The target is the ATP-dependent Clp protease adapter protein ClpS, from Pseudomonadota.

Target sequence: MTKQNIISIDGEKQIDTVKKKVEPPPMYKVMLNNDDYTPMEFVIEVLVTYFNINPEKANQLMLTVHTQGRAVCGIFTAEIAETKVMQVNQHSRKYQHPLMCTMEPAQ

Starting nanobody, numbered sequentially along the chain: EVQLVESGGGVVQPGGSLRLSCAASGFLLSYAKMYWYRQAAGIERELIAAINVLGDTAYVDSVKGRFTISRDNSENTMYLQMNSLRAEDTGLYYCARNGSMRRELIVPISEIDSWGQGTLVTVSS

Predicted starting complex, target first:
């Protein structure tokens, strides 16, 4: 909700600096979650293919998922985050892996 | 295609040493849990040594202090150094892999996803 006060004075509409308070869109973390069955190589493929992460960093993120249970793969607007989650989960199920991609507000 | 090829088996006297090698192809050892299994005549395969992607190791009690599992990621090869060999160490030694995200080092044998052909170790005088 924008907090705009419009003041009209002297026949010229003055929109004070509040008109420039444009809130950025809400951002979402997109994450991969560990499981007992997904191959490590598949997790690396997902990171490279769907998140455009170079192979060296993809390996590090895979190990973070493995050791910490989950890792943030990127931060996106809601529509993009939802698309990434859908694409990764659909790809995972196509190859019969239980890998779960999830999203949550970045706040 | 994942392939595991063991080598280094042979005939050795009690108290001797052997070093087994497992050359891996089709995957990187740094992305898999790796195992040595042993099968003596008339017995099911038994896990004897394990190493995970972090380098943590485990051994069956009968080989602790005598056997050392290791790997060389630059050569994509796993090793088993076997010292103070005994007649009971005779058997077919297998390299094995589990490439899943499962955190536990020790997994059921049914979760092994690749096996080598085995290399024979005979300990006799």
């Amino acid at each position: 909700m924008t907090k705009q006060n419009i003041i009209s004075i002297d026949g010229e509409k003055q929109i004070d600096t509040v008109k420039k308070k444009v809130e950025p869109p809400p951002m979402y973390k997109v994450m991969l979650n560990n499981d007992d069955y997904t191959p490590m190589e598949f997790v690396i493929e997902v990171l490279v293919t769907y998140f455009n992460i170079n192979p060296e960093k993809a390996n590090q993120l895979m190990l973070t998922v493995h050791t910490q249970g989950r890792a943030v793969c990127g931060i996106f607007t809601a529509e993009i985050a939802e698309t990434k989650v859908m694409q990764v989960n659909q790809h995972s199920r196509k190859y019969q892996h239980p890998l779960m991609c999830t999203m949550e507000p970045a706040q | 295609e994942v392939q595991l090829v063991e080598s280094g088996g042979g005939v050795v006297q009690p108290g001797g040493s052997l070093r087994l090698s497992c050359a891996a192809s089709g995957f990187l050892l740094s992305y898999a849990k790796m195992y040595w299994y042993r099968q003596a005549a008339g017995i099911e395969r038994e896990l004897i040594a394990a190493i995970n992607v972090l380098g943590d190791t485990a051994y069956v009690d009968s080989v602790k202090g005598r056997f050392t599992i290791s790997r060389d990621n630059s050569e994509n090869t796993m090793y088993l150094q076997m010292n103070s060999l005994r007649a009971e160490d005779t058997g077919l030694y297998y390299c094995a892999r589990n490439g899943s995200m499962r955190r536990e080092l020790i997994v059921p044998i049914s979760e092994i996803d690749s096996w080598g052909q085995g290399t024979l170790v005979t300990v006799s005088s």

Every structure and binding effect described here is computed rather than measured.

Q: The binder's R102, in the CDR3 loop, rests against the target's D36. What is the expected effect of R102→K on binding?

A: Essentially none is expected, so the starting design remains the incumbent, the best so far and the base for the next swap. Lysine rests against D36 too, which suggests that either long, positive side chain suits this acidic neighbor.

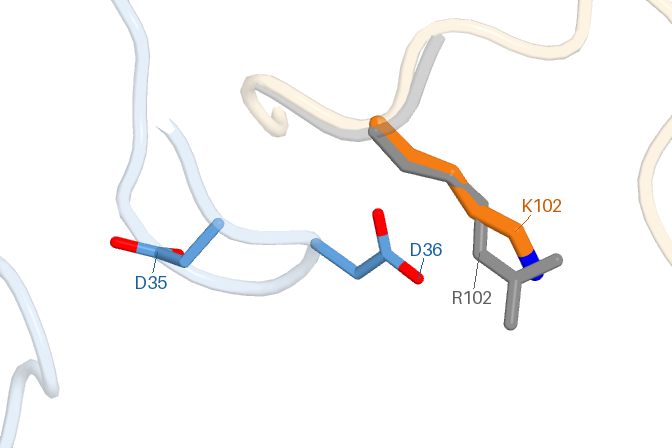
R102→K beside the target's D35 and D36, with the old side chain gray, the new one orange and target residues blue. In every panel, a dashed line is a polar contact in that particular model; the text follows the consensus of the predictions, so the two can differ.

Q: The binder's R97 forms a salt bridge with the target's E41, R102 touches D36, and R103 lies against H66 while hydrogen-bonding to the backbone of H66 and T67. Would R97→Y + R102→M + R103→S disrupt binding?

A: Yes, predicted binding is badly disrupted, and the incumbent stays. No reliable bound arrangement emerges. Removing three positive charges, two of them beside acidic target residues, is a plausible cause, but no single swap can be blamed.

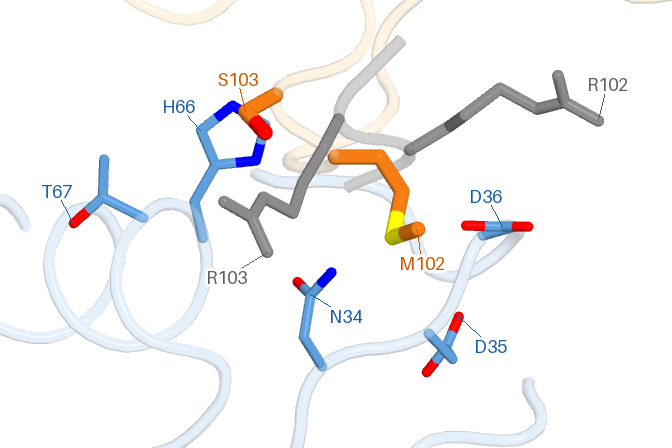
R102→M + R103→S, laid onto the earlier design's pose, near the target's D36, H66 and T67.

Q: The binder's S100 hydrogen-bonds to the backbone of the target's D36 and leans on Y37. Is S100→G a gain, a loss or a wash?

A: A predicted loss, so serine stays. Glycine only grazes the target loop from D36 to M40. The binder's R102 gains a salt bridge and a backbone bond with D36, while R103 loses its bond to H66. Serine's hydroxyl probably helps pin CDR3 in place, which flexible glycine cannot do.

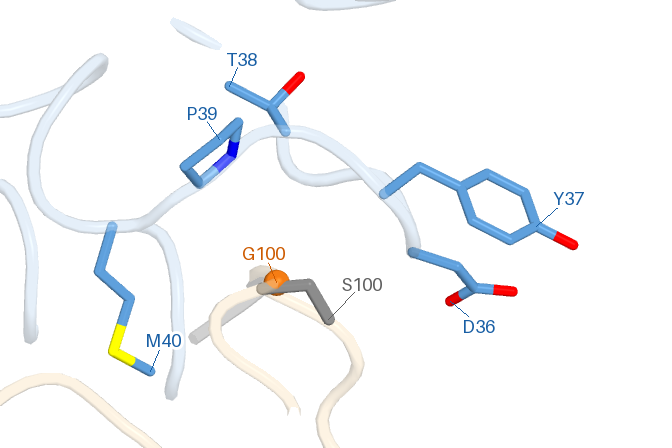
S100→G beside the target's D36 through M40.

Q: In CDR1, the binder's Y31 sits against the target's I44, N59 and M62 and hydrogen-bonds to N59. Does Y31→W push affinity up or down?

A: Up, by prediction, and this design becomes the incumbent. Tryptophan keeps a hydrogen bond to N59 and lies against E41 and I44. Its larger ring system probably covers this helical surface better while still offering a hydrogen-bond donor.

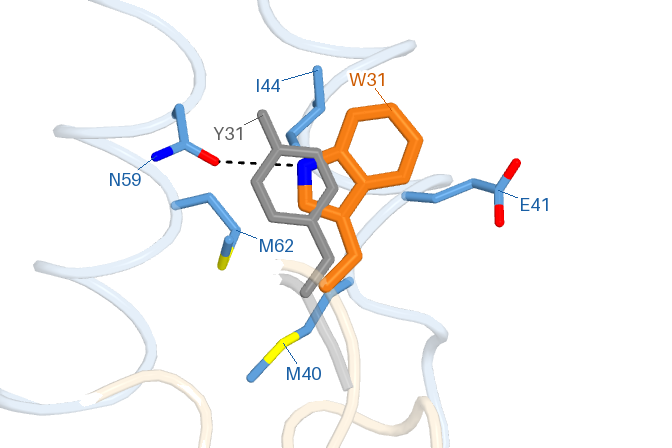
Y31→W among the target's E41, I44, N59 and M62.

Q: In the new incumbent, the binder's R103 lies against the target's H66. What does R103→H do to the interaction?

A: It loosens the modelled interaction, and arginine is kept. Histidine hardly reaches H66, so the likely cost is the loss of arginine's length, perhaps along with its charge.

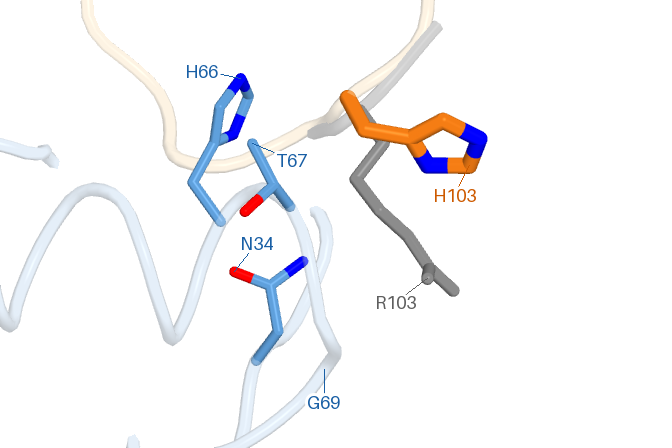
R103→H near the target's N34, H66 and T67.

Q: The binder's W31 touches the target's E41 and I44 and bonds to N59, whereas I109 has no lasting contact with the target. What should we expect of W31→Y + I109→A?

A: It is expected to diminish binding, and neither swap is kept. Tyrosine meets N59, M62 and L63 without the hydrogen bond, and the binder's S100 slips off Y37. This agrees with the earlier preference for tryptophan, although an indirect effect of I109→A cannot be excluded.

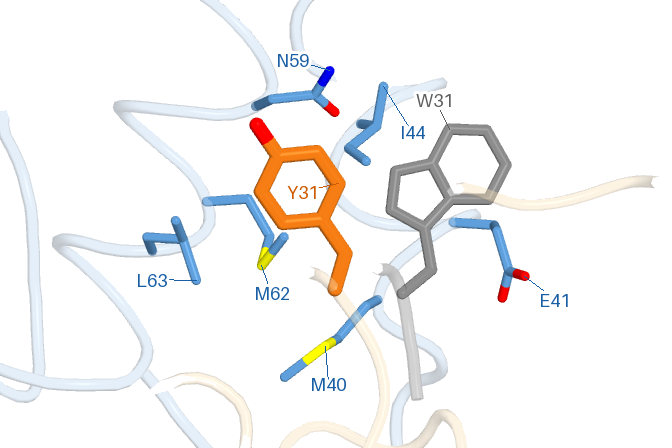
W31→Y among the target's E41, I44, N59, M62 and L63.

Q: The binder's G99 makes a backbone-to-backbone hydrogen bond with the target's M40, and R102 still touches D36. Would G99→S + R102→K disrupt binding?

A: No, it enhances predicted binding, and both swaps join the incumbent. The contacts stay the same, so they do not explain the gain. Since R102→K alone was neutral in the starting design, serine is the likelier contributor, perhaps by making the loop less floppy, but it is never tested alone.

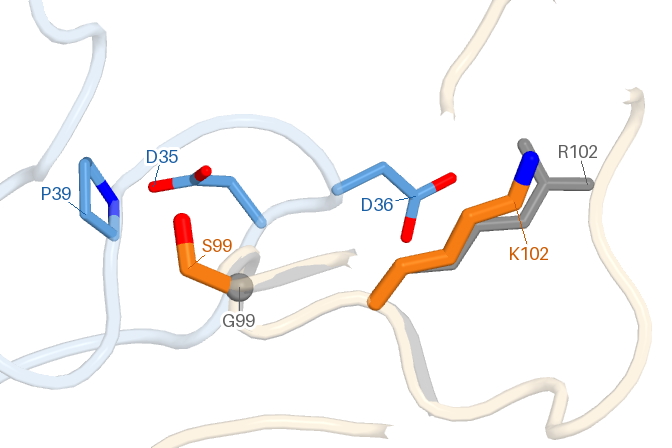
G99→S + R102→K near the target's D35, D36 and P39.

Q: The binder's W31 still lies on the target's E41 and I44 and bonds to N59. A quick check on W31→E: gain, loss or wash?

A: A computed loss, and tryptophan stays. Glutamate touches I44 but brings its negative charge close to E41. Repulsion and the missing aromatic surface probably outweigh a hydrogen bond gained between the binder's R103 and the H66 backbone.

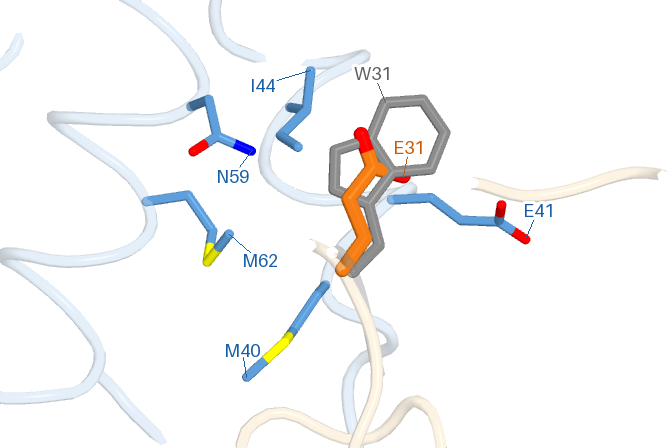
W31→E near the target's E41, I44 and N59.

Q: In CDR2, the binder's L54 touches the target's T67. Which way does L54→Y move affinity?

A: Neither direction, it seems from the prediction, so the incumbent keeps leucine. Tyrosine spreads across L63, H66 and T67 and hydrogen-bonds to H66. The binder's K102 backbone also gains a bond to H66, while V53 loses touch with L63. A richer set of contacts need not make a better design.

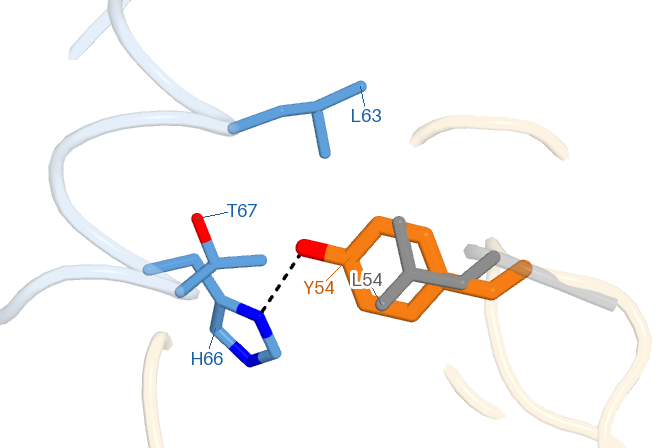
L54→Y beside the target's L63, H66 and T67.

Q: The binder's L28 has no stable target contact, S30 just brushes the target's M62, and L54 touches T67. What does L28→Q + S30→R + L54→Y do to the interaction?

A: It tightens the modelled interaction, and all three swaps enter the incumbent. The Q28 backbone hydrogen-bonds to the target's E41, R30 finds no lasting partner, and Y54 repeats its contacts with L63, H66 and T67. The binder's W31 trades its N59 hydrogen bond for packing against N59, M62 and L63, while V53 leaves L63. Because L54→Y alone was neutral, the CDR1 swaps seem to matter, possibly by reseating W31, with or without help from tyrosine.

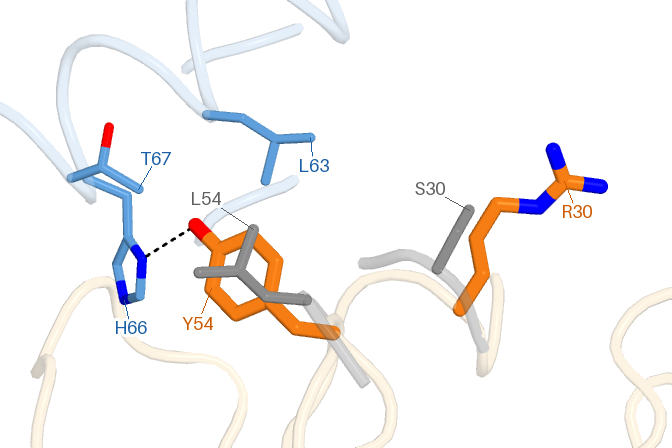
L54→Y + S30→R, with the target's L63, H66 and T67.

Q: The binder's F27 grazes the target's E41, and Y54 covers L63, H66 and T67. Its M101 nestles among the target's N34, M40, V43, M62, V65 and H66, with backbone bonds to N34, T38 and H66. What is the expected effect of F27→K + Y54→Q + M101→L?

A: Binding is expected to fall sharply, and the incumbent stands. K27 forms a salt bridge with E41, but Q54 touches only T67. L101 keeps the backbone bonds yet no longer packs against M62, V65 or H66. Branched leucine may lack methionine's reach into this largely hydrophobic pocket, though the other swaps could share the blame.

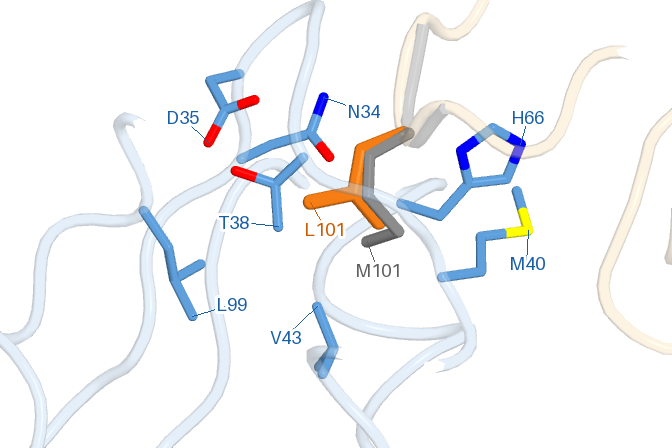
M101→L among the target's N34, D35, T38, M40, V43 and H66.

Q: With the binder's F27 skimming the target's E41, and Y54 bonded to H66 and resting on L63 and T67, would F27→L + Y54→A disrupt binding?

A: Yes, severely, according to the prediction, and both swaps are dropped. Neither new residue holds a target contact. The binder's Q28 loses its bond to E41, and W31 gives up packing on N59 and L63 while regaining its N59 hydrogen bond. Both a gap left by alanine and a disturbed CDR1 may contribute.

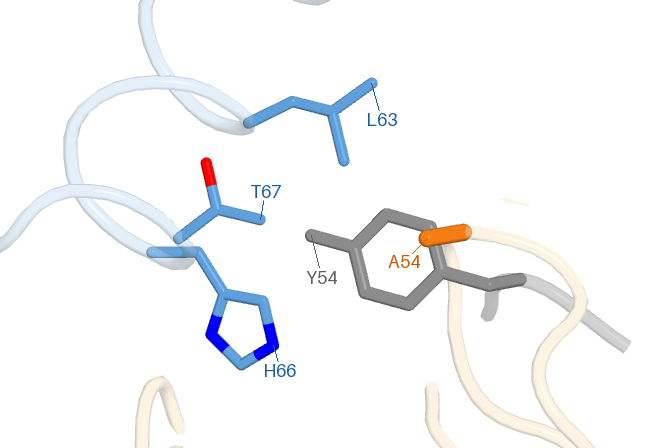
Y54→A beside the target's L63, H66 and T67.

Q: The binder's F27 only just reaches the target's E41, and S99 bonds backbone to backbone with M40. Is F27→Y + S99→L a gain, a loss or a wash?

A: A large predicted loss, leaving the incumbent in place. Y27 is as peripheral as phenylalanine, while L99 loses the M40 bond and merely brushes P39. The binder's S100 lets go of D36 and Y37, although M101 gains a backbone bond to D36. Leucine may be too bulky where the two backbones meet, but its effect is not separated from tyrosine's.

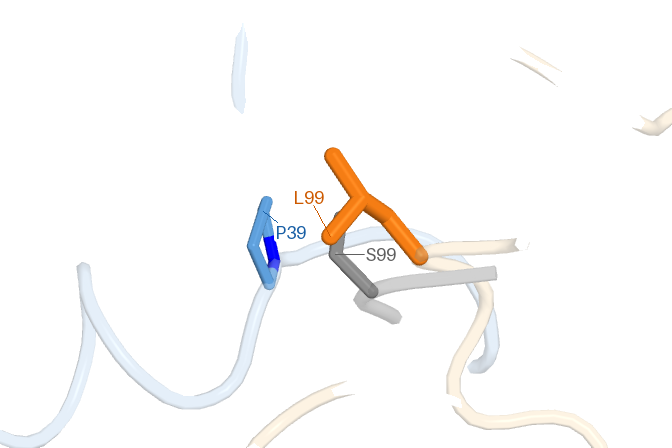
S99→L beside the target's P39.

Q: The binder's F27 has just that glancing contact with the target's E41. Does F27→K alone push affinity up or down?

A: Down, as computed, so phenylalanine stays. Lysine scarcely meets E41 and forms no salt bridge this time, although the binder's R97 regains one there. Q28 loses its bond to E41, and W31 exchanges packing on N59 and M62 for a hydrogen bond to N59. Phenylalanine probably helps by supporting the shape of CDR1.

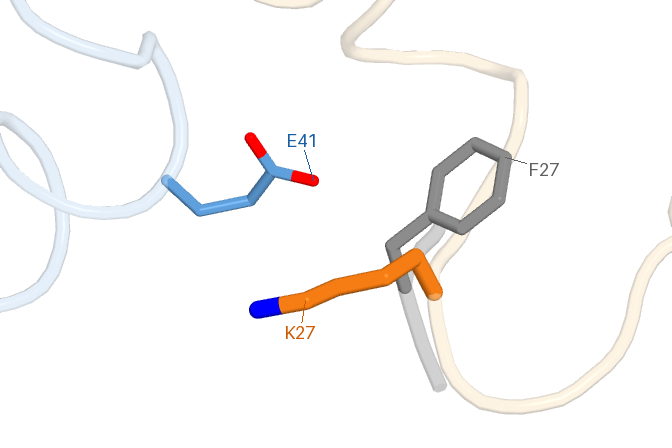
F27→K near the target's E41.

Q: The binder's M101 fills the pocket lined by the target's M40, V43, M62 and V65, while K102 touches D36 and bonds through its backbone to H66. What does M101→H + K102→L do to the interaction?

A: It greatly loosens the predicted interaction, and the incumbent is unchanged. The binder cannot be placed with confidence, so there are no new contacts to read. A rigid, polar histidine plausibly fits the pocket poorly, and leucine removes a positive charge beside D36.

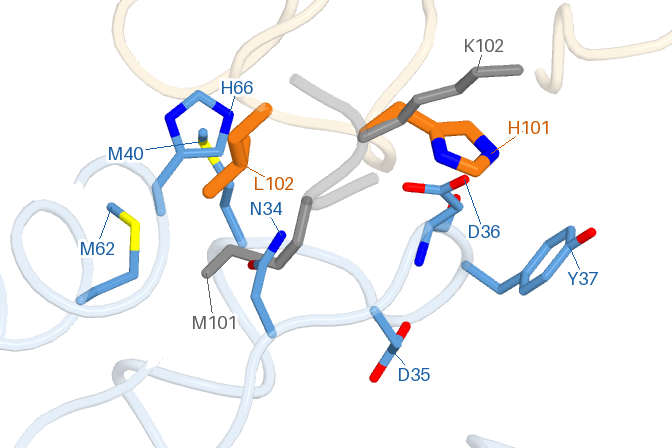
M101→H + K102→L, laid onto the earlier design's pose, near the target's D36, M40, M62 and H66.

Q: The binder's Y54 covers the target's L63, H66 and T67, S99 bonds to M40, and K102 contacts D36 and H66. What should we expect of Y54→K + S99→L + K102→H?

A: It is expected to diminish binding greatly, and none of the swaps is kept. No dependable pose emerges to explain why. Both designs carrying S99→L fare very poorly, which fits a need for a small residue there, although both also carry other swaps.

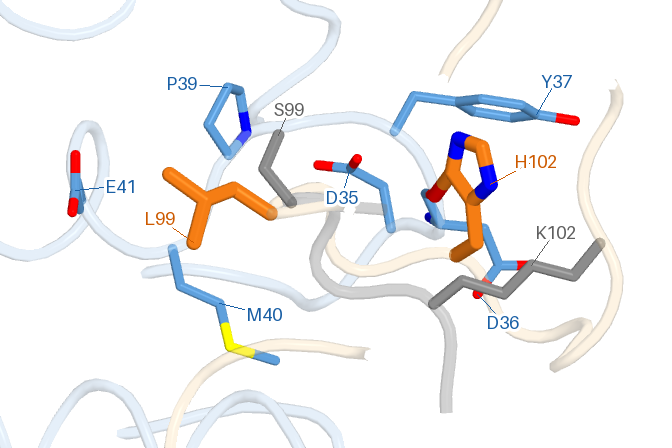
K102→H + S99→L near the target's D36, Y37, P39 and M40.

The best design overall carries L28→Q + S30→R + Y31→W + L54→Y + G99→S + R102→K. It is predicted to bind far better than the start, with a confidently modelled interface.

Final sequence: EVQLVESGGGVVQPGGSLRLSCAASGFQLRWAKMYWYRQAAGIERELIAAINVYGDTAYVDSVKGRFTISRDNSENTMYLQMNSLRAEDTGLYYCARNSSMKRELIVPISEIDSWGQGTLVTVSS

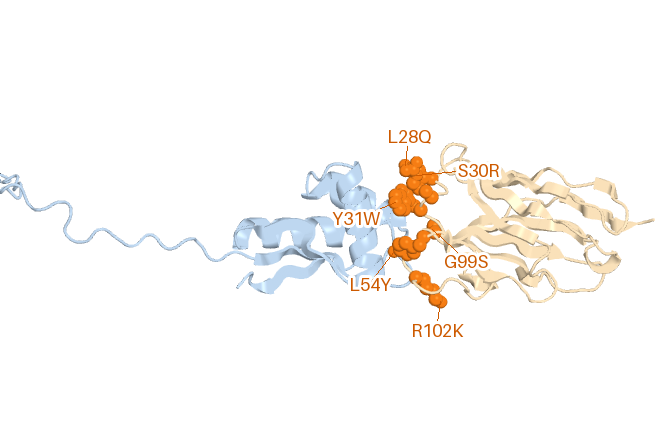
The whole final complex, with the target pale blue, the binder pale orange and side chains that differ from the start as orange spheres.

Against ClpS, the predictions favor a CDR3 that hydrogen-bonds along the target's N34 to M40 loop and places methionine at binder position 101 in the adjoining hydrophobic pocket. Around that anchor they favor small serines at 99 and 100, lysine or arginine at 102 beside the target's D36, and a long arginine at 103 against H66.

On the target's helices, they favor tryptophan at binder position 31, with phenylalanine retained at 27. Glutamine at 28, arginine at 30 and tyrosine at 54 are favored as a set, with the tyrosine covering the target's L63, H66 and T67.

They argue against glutamate at binder position 31 near the target's E41, glycine at 100, histidine at 103 and lysine at 27. Less certainly, because the evidence comes from combined swaps, they also argue against bulk at 99, replacing M101, trimming 54 to alanine and stripping CDR3 of its positive charges.